Target, a TlpA family protein disulfide reductase from Hymenobacteraceae: MKKRILLLSLLGILIMAYSAQAQQVPVIKYDGLQKLRNQPHDTLYVVNFWATWCRPCVKELPYFEAASQRYKNQPVKVLLVSMDAVEDLDTRVKPFIKKRNMQATVLLLDEVDGNSWIDKIEPKWSGAIPATMVFNNKRGVYEFREAEMTEQELTSLIEKYK

Starting nanobody, numbered sequentially along the chain: EVQLVESGGGLVQPGGSLRLSCAASGRTDAILSNGWFRQAPGKGRELVASIEVSSGRTYYPDSVEGRFTISRDNAKRMVYLQMNSLRAEDTAVYYCAALAITEEGGMKRYWGQGTQVTVSS

This is the structural model for those sequences.
Amino acid sequence: MKKRILLLSLLGILIMAYSAQAQQVPVIKYDGLQKLRNQPHDTLYVVNFWATWCRPCVKELPYFEAASQRYKNQPVKVLLVSMDAVEDLDTRVKPFIKKRNMQATVLLLDEVDGNSWIDKIEPKWSGAIPATMVFNNKRGVYEFREAEMTEQELTSLIEKYK
Amino acid sequence: EVQLVESGGGLVQPGGSLRLSCAASGRTDAILSNGWFRQAPGKGRELVASIEVSSGRTYYPDSVEGRFTISRDNAKRMVYLQMNSLRAEDTAVYYCAALAITEEGGMKRYWGQGTQVTVSS
Repeated sequence: MKKRILLLSLLGILIMAYSAQAQQVPVIKYDGLQKLRNQPHDTLYVVNFWATWCRPCVKELPYFEAASQRYKNQPVKVLLVSMDAVEDLDTRVKPFIKKRNMQATVLLLDEVDGNSWIDKIEPKWSGAIPATMVFNNKRGVYEFREAEMTEQELTSLIEKYK
Repeated sequence: EVQLVESGGGLVQPGGSLRLSCAASGRTDAILSNGWFRQAPGKGRELVASIEVSSGRTYYPDSVEGRFTISRDNAKRMVYLQMNSLRAEDTAVYYCAALAITEEGGMKRYWGQGTQVTVSS
């Protein structure tokens, strides 16, 4: 009796944990990005803007995933901000993350359109993606890269400021 | 590649109305959103209206909300800005913009050349 109850309880825990992991993509508005940008921690934030339909974004995503793992025990936080439409969250973004077993934090930015917030994030940003923003407000670090990056370029950027 | 050409600027009295037009050509099916920006002398460029193509959702800053309306005509490849209850502080060069998917699969913002709007007595 105890062994049967324990087995059912463990299976239930595994099912809930799997479902929760597959569905954890917080949806944010511009104010969520603003709060992130203003974080006071002594941490290098690496914020990448991407979408599932963006081929050059998808090409570089493994480098950001690898960076998230490489620096997991250092004060470096990799955040992947999806520009996919919120209507595509369950049908495209979440399945994409699951298929690739992505472990880095993914956020979905649900703003009306990029024209409403891009210039508020970085005035020099043309609006092109992929784009990567790195900052550490405690140390006065800020850099914005409006380009697809190689793994070496991303690593060098992080090593420069970590 | 997306090309944008604005028209309809001019001189108008305070309280008046003006309609700006933006003709789009090229890869217009790749447009994700349209926007109107303005730049007054000695100031930075600011958004005054935007529209997401897929949803039709719009955005306006407080300074123009209730007075300006963005719209699209897909058949004509046109984007419009209806400006009502115009004020002297609305005097600026107005730019049409589009965010679009590139042939490489990325994204880029495209700009028109601008059209002058002057609100004066």

The site has two main patches. Binder CDR3 runs past target W53, R55 and I129, hydrogen-bonding through its backbone. Binder CDR1, CDR2, framework residues and CDR3 L99 and R109 meet target D110 to D119, with salt bridges at both ends. All structures and binding effects here are computed, not measured, and may be mistaken. Each variant is compared with its parent, the best design so far.

## Variant 1

N34->T + G106->F is strongly disfavored by the calculation. In the parent, binder N34 grazes target N115, and binder G106 lies near target W53, C54, P56 and I129. Phenylalanine may not fit there, but the variant cannot be placed reliably and neither mutation is isolated.

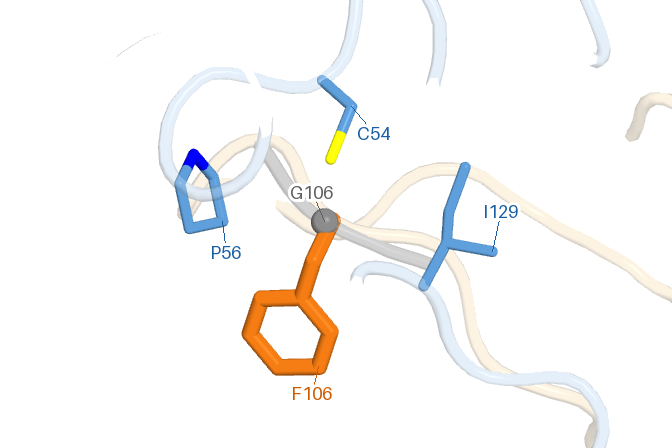
G106->F near target C54, P56 and I129, with the old side chain gray, the new one orange and target residues blue. In every panel, a dashed line is a polar contact in that particular model; the discussion ignores those that don't recur across predictions.

## Variant 2

S33->R + I51->T is predicted to be neutral and is not kept. CDR1 residue 33 trades packing on target D113 and a hydrogen bond to N115 for packing on G114, while CDR2 residue 51 loses a marginal contact with target D113. Binder L47 and S50 gain contacts nearby, which may offset the losses.

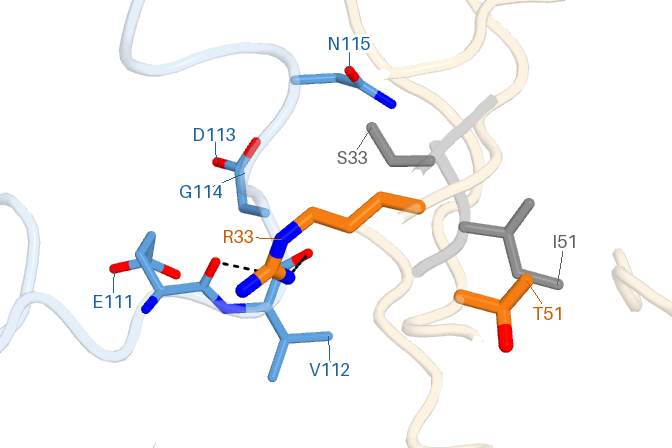
S33->R + I51->T with target E111 through N115.

## Variant 3

M107->Q is predicted to bind better and becomes the parent. This CDR3 residue still rests against target W53 and I129, leaves M83 and gains a hydrogen bond to the G127 backbone. A polar amide tip seems to suit a hydrophobic patch edged by exposed backbone.

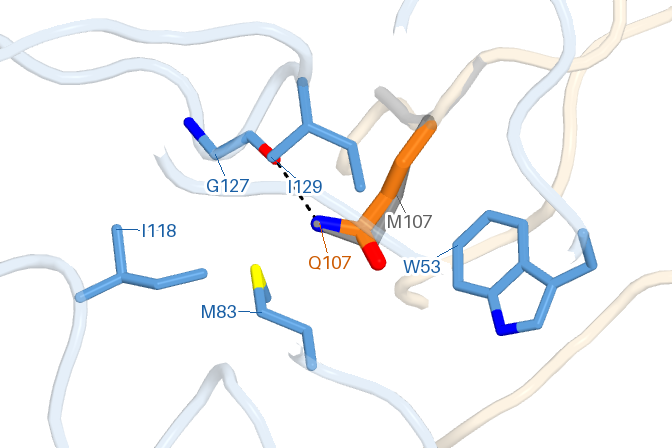
M107->Q among target W53, M83, G127 and I129.

## Variant 4

The calculation favors E104->S + K108->Q, and both CDR3 mutations are carried forward. Residue 104 stays at the fringe of target R55 and P56, while Q108 newly brushes target A128. Binder R109 gains a hydrogen bond to the target S126 backbone. The loop may settle differently, but neither mutation can be credited alone.

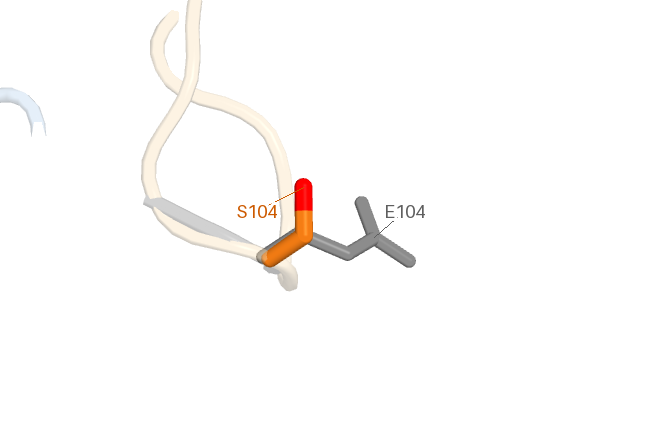
E104->S, with no target residue close enough to draw.

## Variant 5

L32->K is predicted to be deleterious. Both side chains lie against target W53 from CDR1, and binder R109 loses its bond to target S126. The local contacts do not explain the drop.

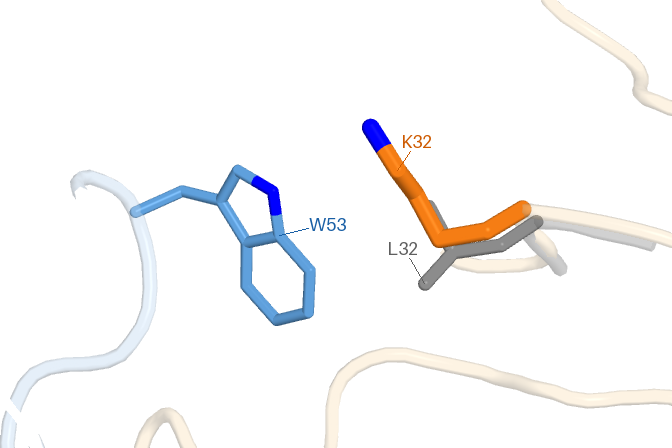
L32->K beside target W53.

## Variant 6

With G105->R, predicted binding is much worse. The backbone hydrogen bond from this CDR3 position to target R55 survives, but the new side chain presses against that same arginine. Repulsion between the positive charges is a likely cause, perhaps along with the loss of glycine's flexibility.

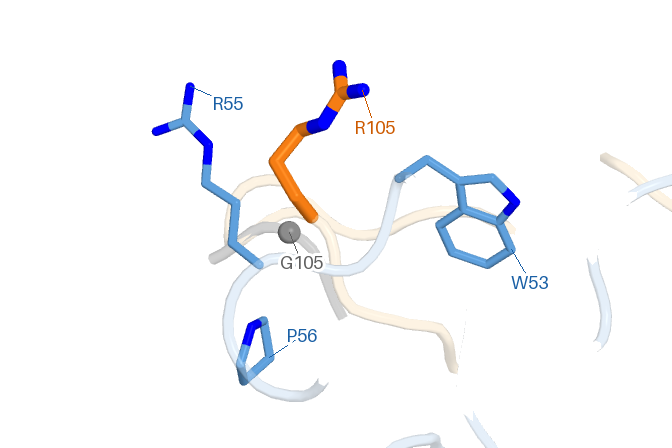
G105->R near target W53, R55 and P56.

## Variant 7

I51->H + L99->H is predicted to be highly deleterious, and no reliable binding mode emerges. In the parent, CDR3 L99 covers target G114, N115 and I118, whereas CDR2 I51 only skims target D113. A polar ring may be a poor substitute for leucine there, though the mutation at 51 could also be responsible.

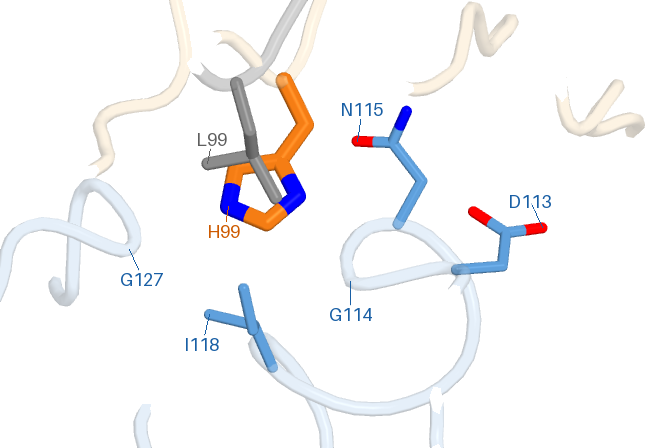
L99->H with target G114, N115, I118 and G127.

## Variant 8

R57->M is disfavored by the calculation. The CDR2 arginine forms a salt bridge with target D110 and leans on V112, while methionine holds no lasting contact. Those interactions apparently outweigh the cost of sitting near positively charged target K29.

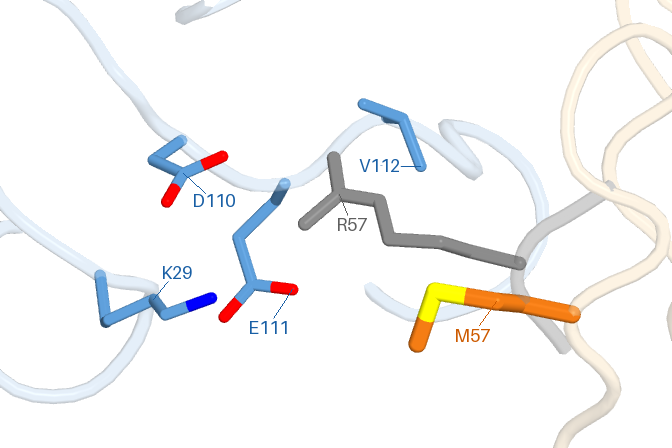
R57->M near target K29, D110 and V112.

## Variant 9

S50->K is predicted to bind far worse. The small CDR2 serine hydrogen-bonds to target D113, and with lysine the complex cannot be modelled confidently. Although its charge complements aspartate, lysine is probably too long for this space.

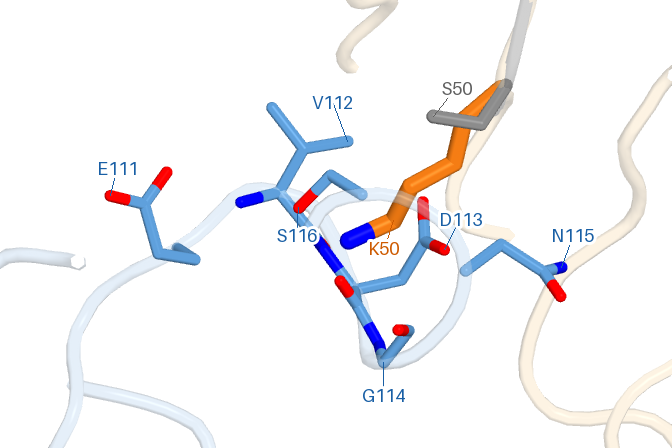
S50->K laid onto the parent's pose, with target E111 through S116.

## Variant 10

E52->R is predicted to be beneficial and joins the parent. The CDR2 glutamate contacts target V112 but sits near the like charge of target E87. Arginine keeps the V112 contact, adds target A85 and hydrogen-bonds to the backbone of target E111 and V112. Both relief of repulsion and the new bonds plausibly contribute.

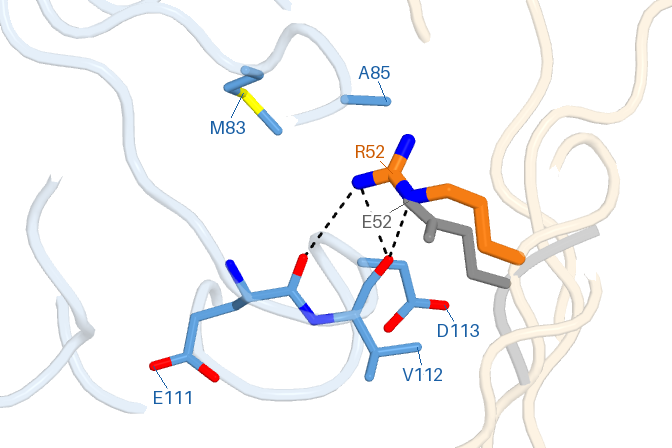
E52->R with target A85, E111 and V112.

## Variant 11

The calculation strongly disfavors Q107->Y. Tyrosine keeps the contacts with target W53 and I129 and regains M83, but loses the hydrogen bond to G127. Methionine also lacks that bond and trails glutamine, which suggests the bond matters. The rigid ring may add crowding.

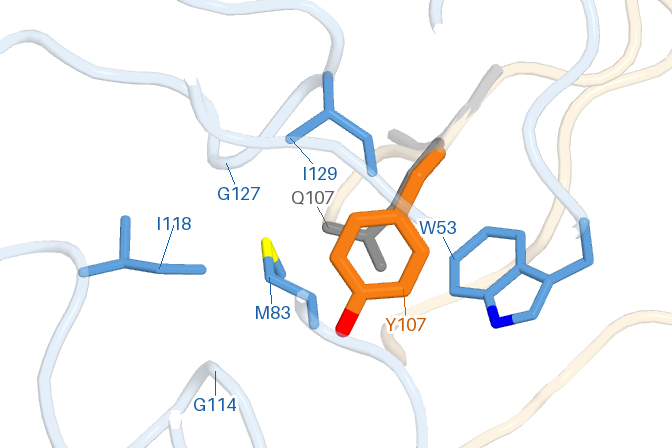
Q107->Y among target W53, M83, G127 and I129.

## Variant 12

For R52->L, the prediction is much worse binding. Leucine only skims target A85, E87 and V112, and cannot donate arginine's hydrogen bonds. Removing the original negative charge therefore seems insufficient, and reach and hydrogen bonding appear to count.

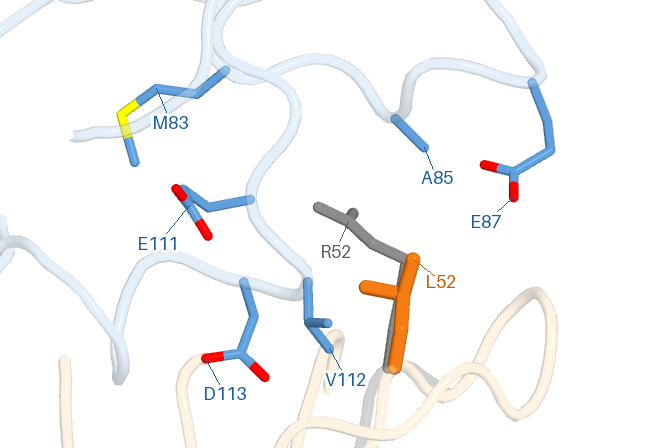
R52->L near target A85, E87, E111 and V112.

## Variant 13

S104->V + R109->V is heavily disfavored by the calculation, leaving no dependable model of the complex. In the parent, CDR3 R109 hydrogen-bonds to target N115 and pairs with D119, while binder S104 is peripheral. Losing arginine is the likelier cause, but this variant does not separate the two.

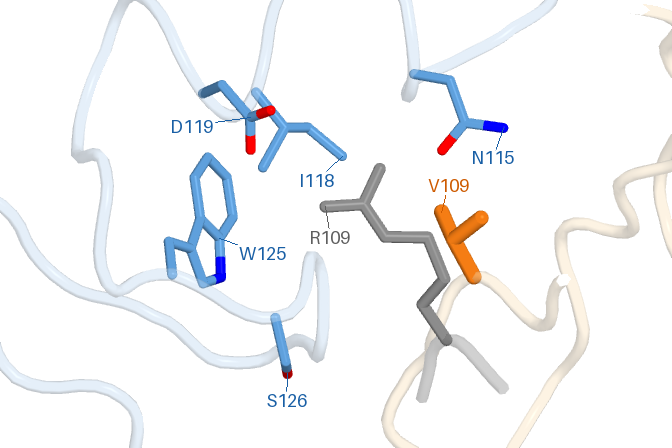
R109->V with target N115, D119 and S126.

## Variant 14

S104->M leaves predicted binding about unchanged, so serine stays. Either residue makes only glancing contact with target R55 and P56, suggesting room for a larger side chain but little for it to grip.

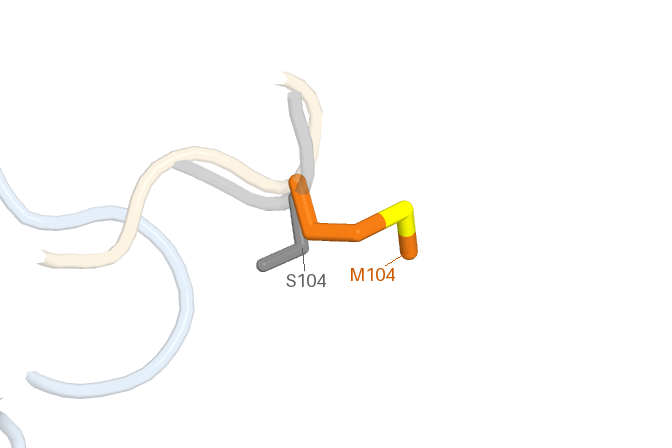
S104->M, with no target residue near enough to show.

## Variant 15

R109->K is predicted to be strongly deleterious. Lysine preserves the salt bridge to target D119 but touches N115 without hydrogen-bonding, and binder Y59 loses contact with target S116. Charge alone seems inadequate, as arginine's broad guanidinium group can engage both partners at once.

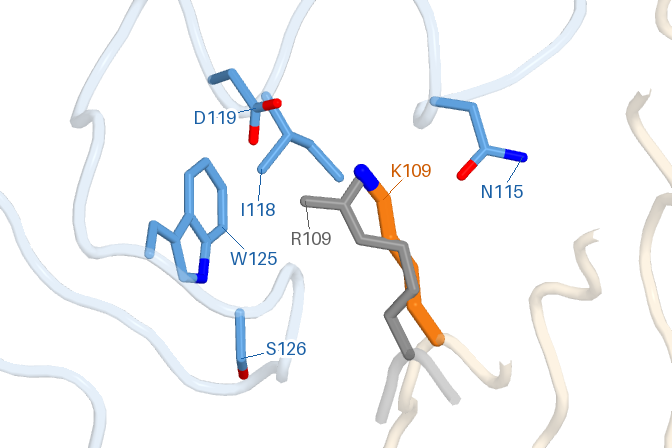
R109->K beside target N115, I118 and D119.

## Variant 16

G35->L is predicted to bind far worse. At this CDR1 position, glycine scarcely reaches target N115, while leucine sits against it. However, binder F37 and L47 lose their contacts with N115, and binder S33 its packing on target D113. The added bulk appears to wedge the surfaces apart.

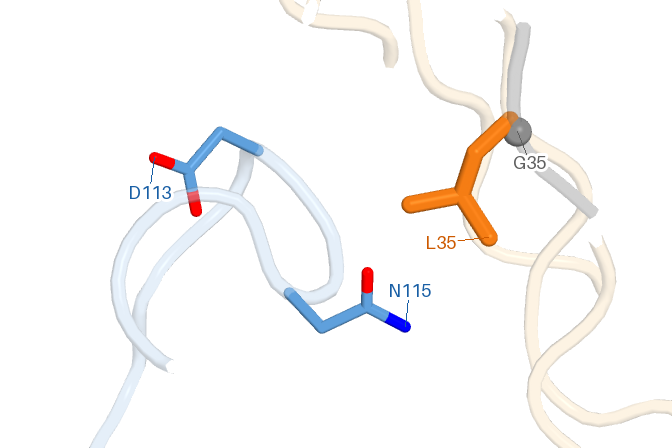
G35->L near target D113 and N115.

## Variant 17

L32->D comes out neutral in the calculation and is not adopted. Aspartate gives up leucine's contact with target W53, while binder R52 and L99 shift their contacts. Packing at 32 thus seems dispensable, and the earlier penalty for lysine may reflect its positive charge.

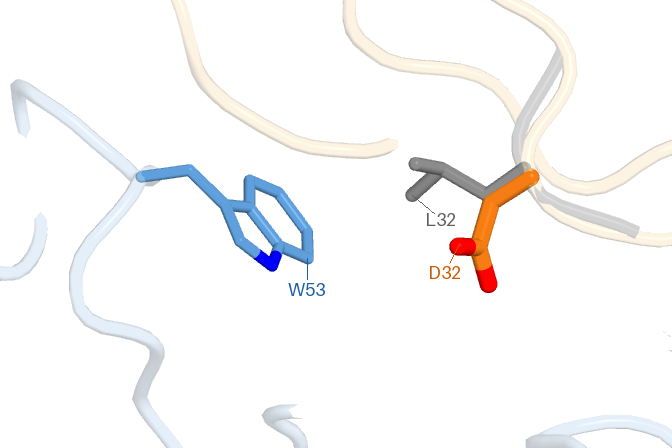
L32->D beside target W53.

## Final design

The best design carries E52->R + E104->S + M107->Q + K108->Q. It is predicted to bind far better than the start, with a confidently modelled interface.

Final sequence: EVQLVESGGGLVQPGGSLRLSCAASGRTDAILSNGWFRQAPGKGRELVASIRVSSGRTYYPDSVEGRFTISRDNAKRMVYLQMNSLRAEDTAVYYCAALAITESGGQQRYWGQGTQVTVSS

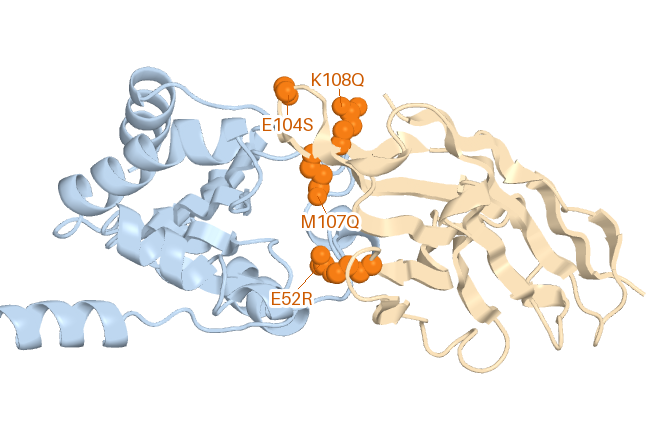
The final complex, with the target pale blue, the binder pale orange and side chains that differ from the start as orange spheres.

## What the predictions favor

Along the acidic stretch from target D110 to D119, the predictions favor three binder arginines: R52 for the E111 and V112 backbone, R57 for D110, and R109 for both N115 and D119. Between them, they favor keeping binder G35 and S50 small, with F37, L47 and L99 surrounding target N115.

At the other patch, they favor glutamine at binder 107, which combines packing on target W53 and I129 with a hydrogen bond to G127, and glycine at 105 beside target R55. Binder positions 32 and 104 tolerate some change.

The predictions argue against positive charge at binder 32 or 105, bulk at 35 or 50, tyrosine at 107, and replacing any of the three arginines, even with lysine at 109. The case for keeping binder L99 and G106 is less certain, since each is mutated only as part of a pair.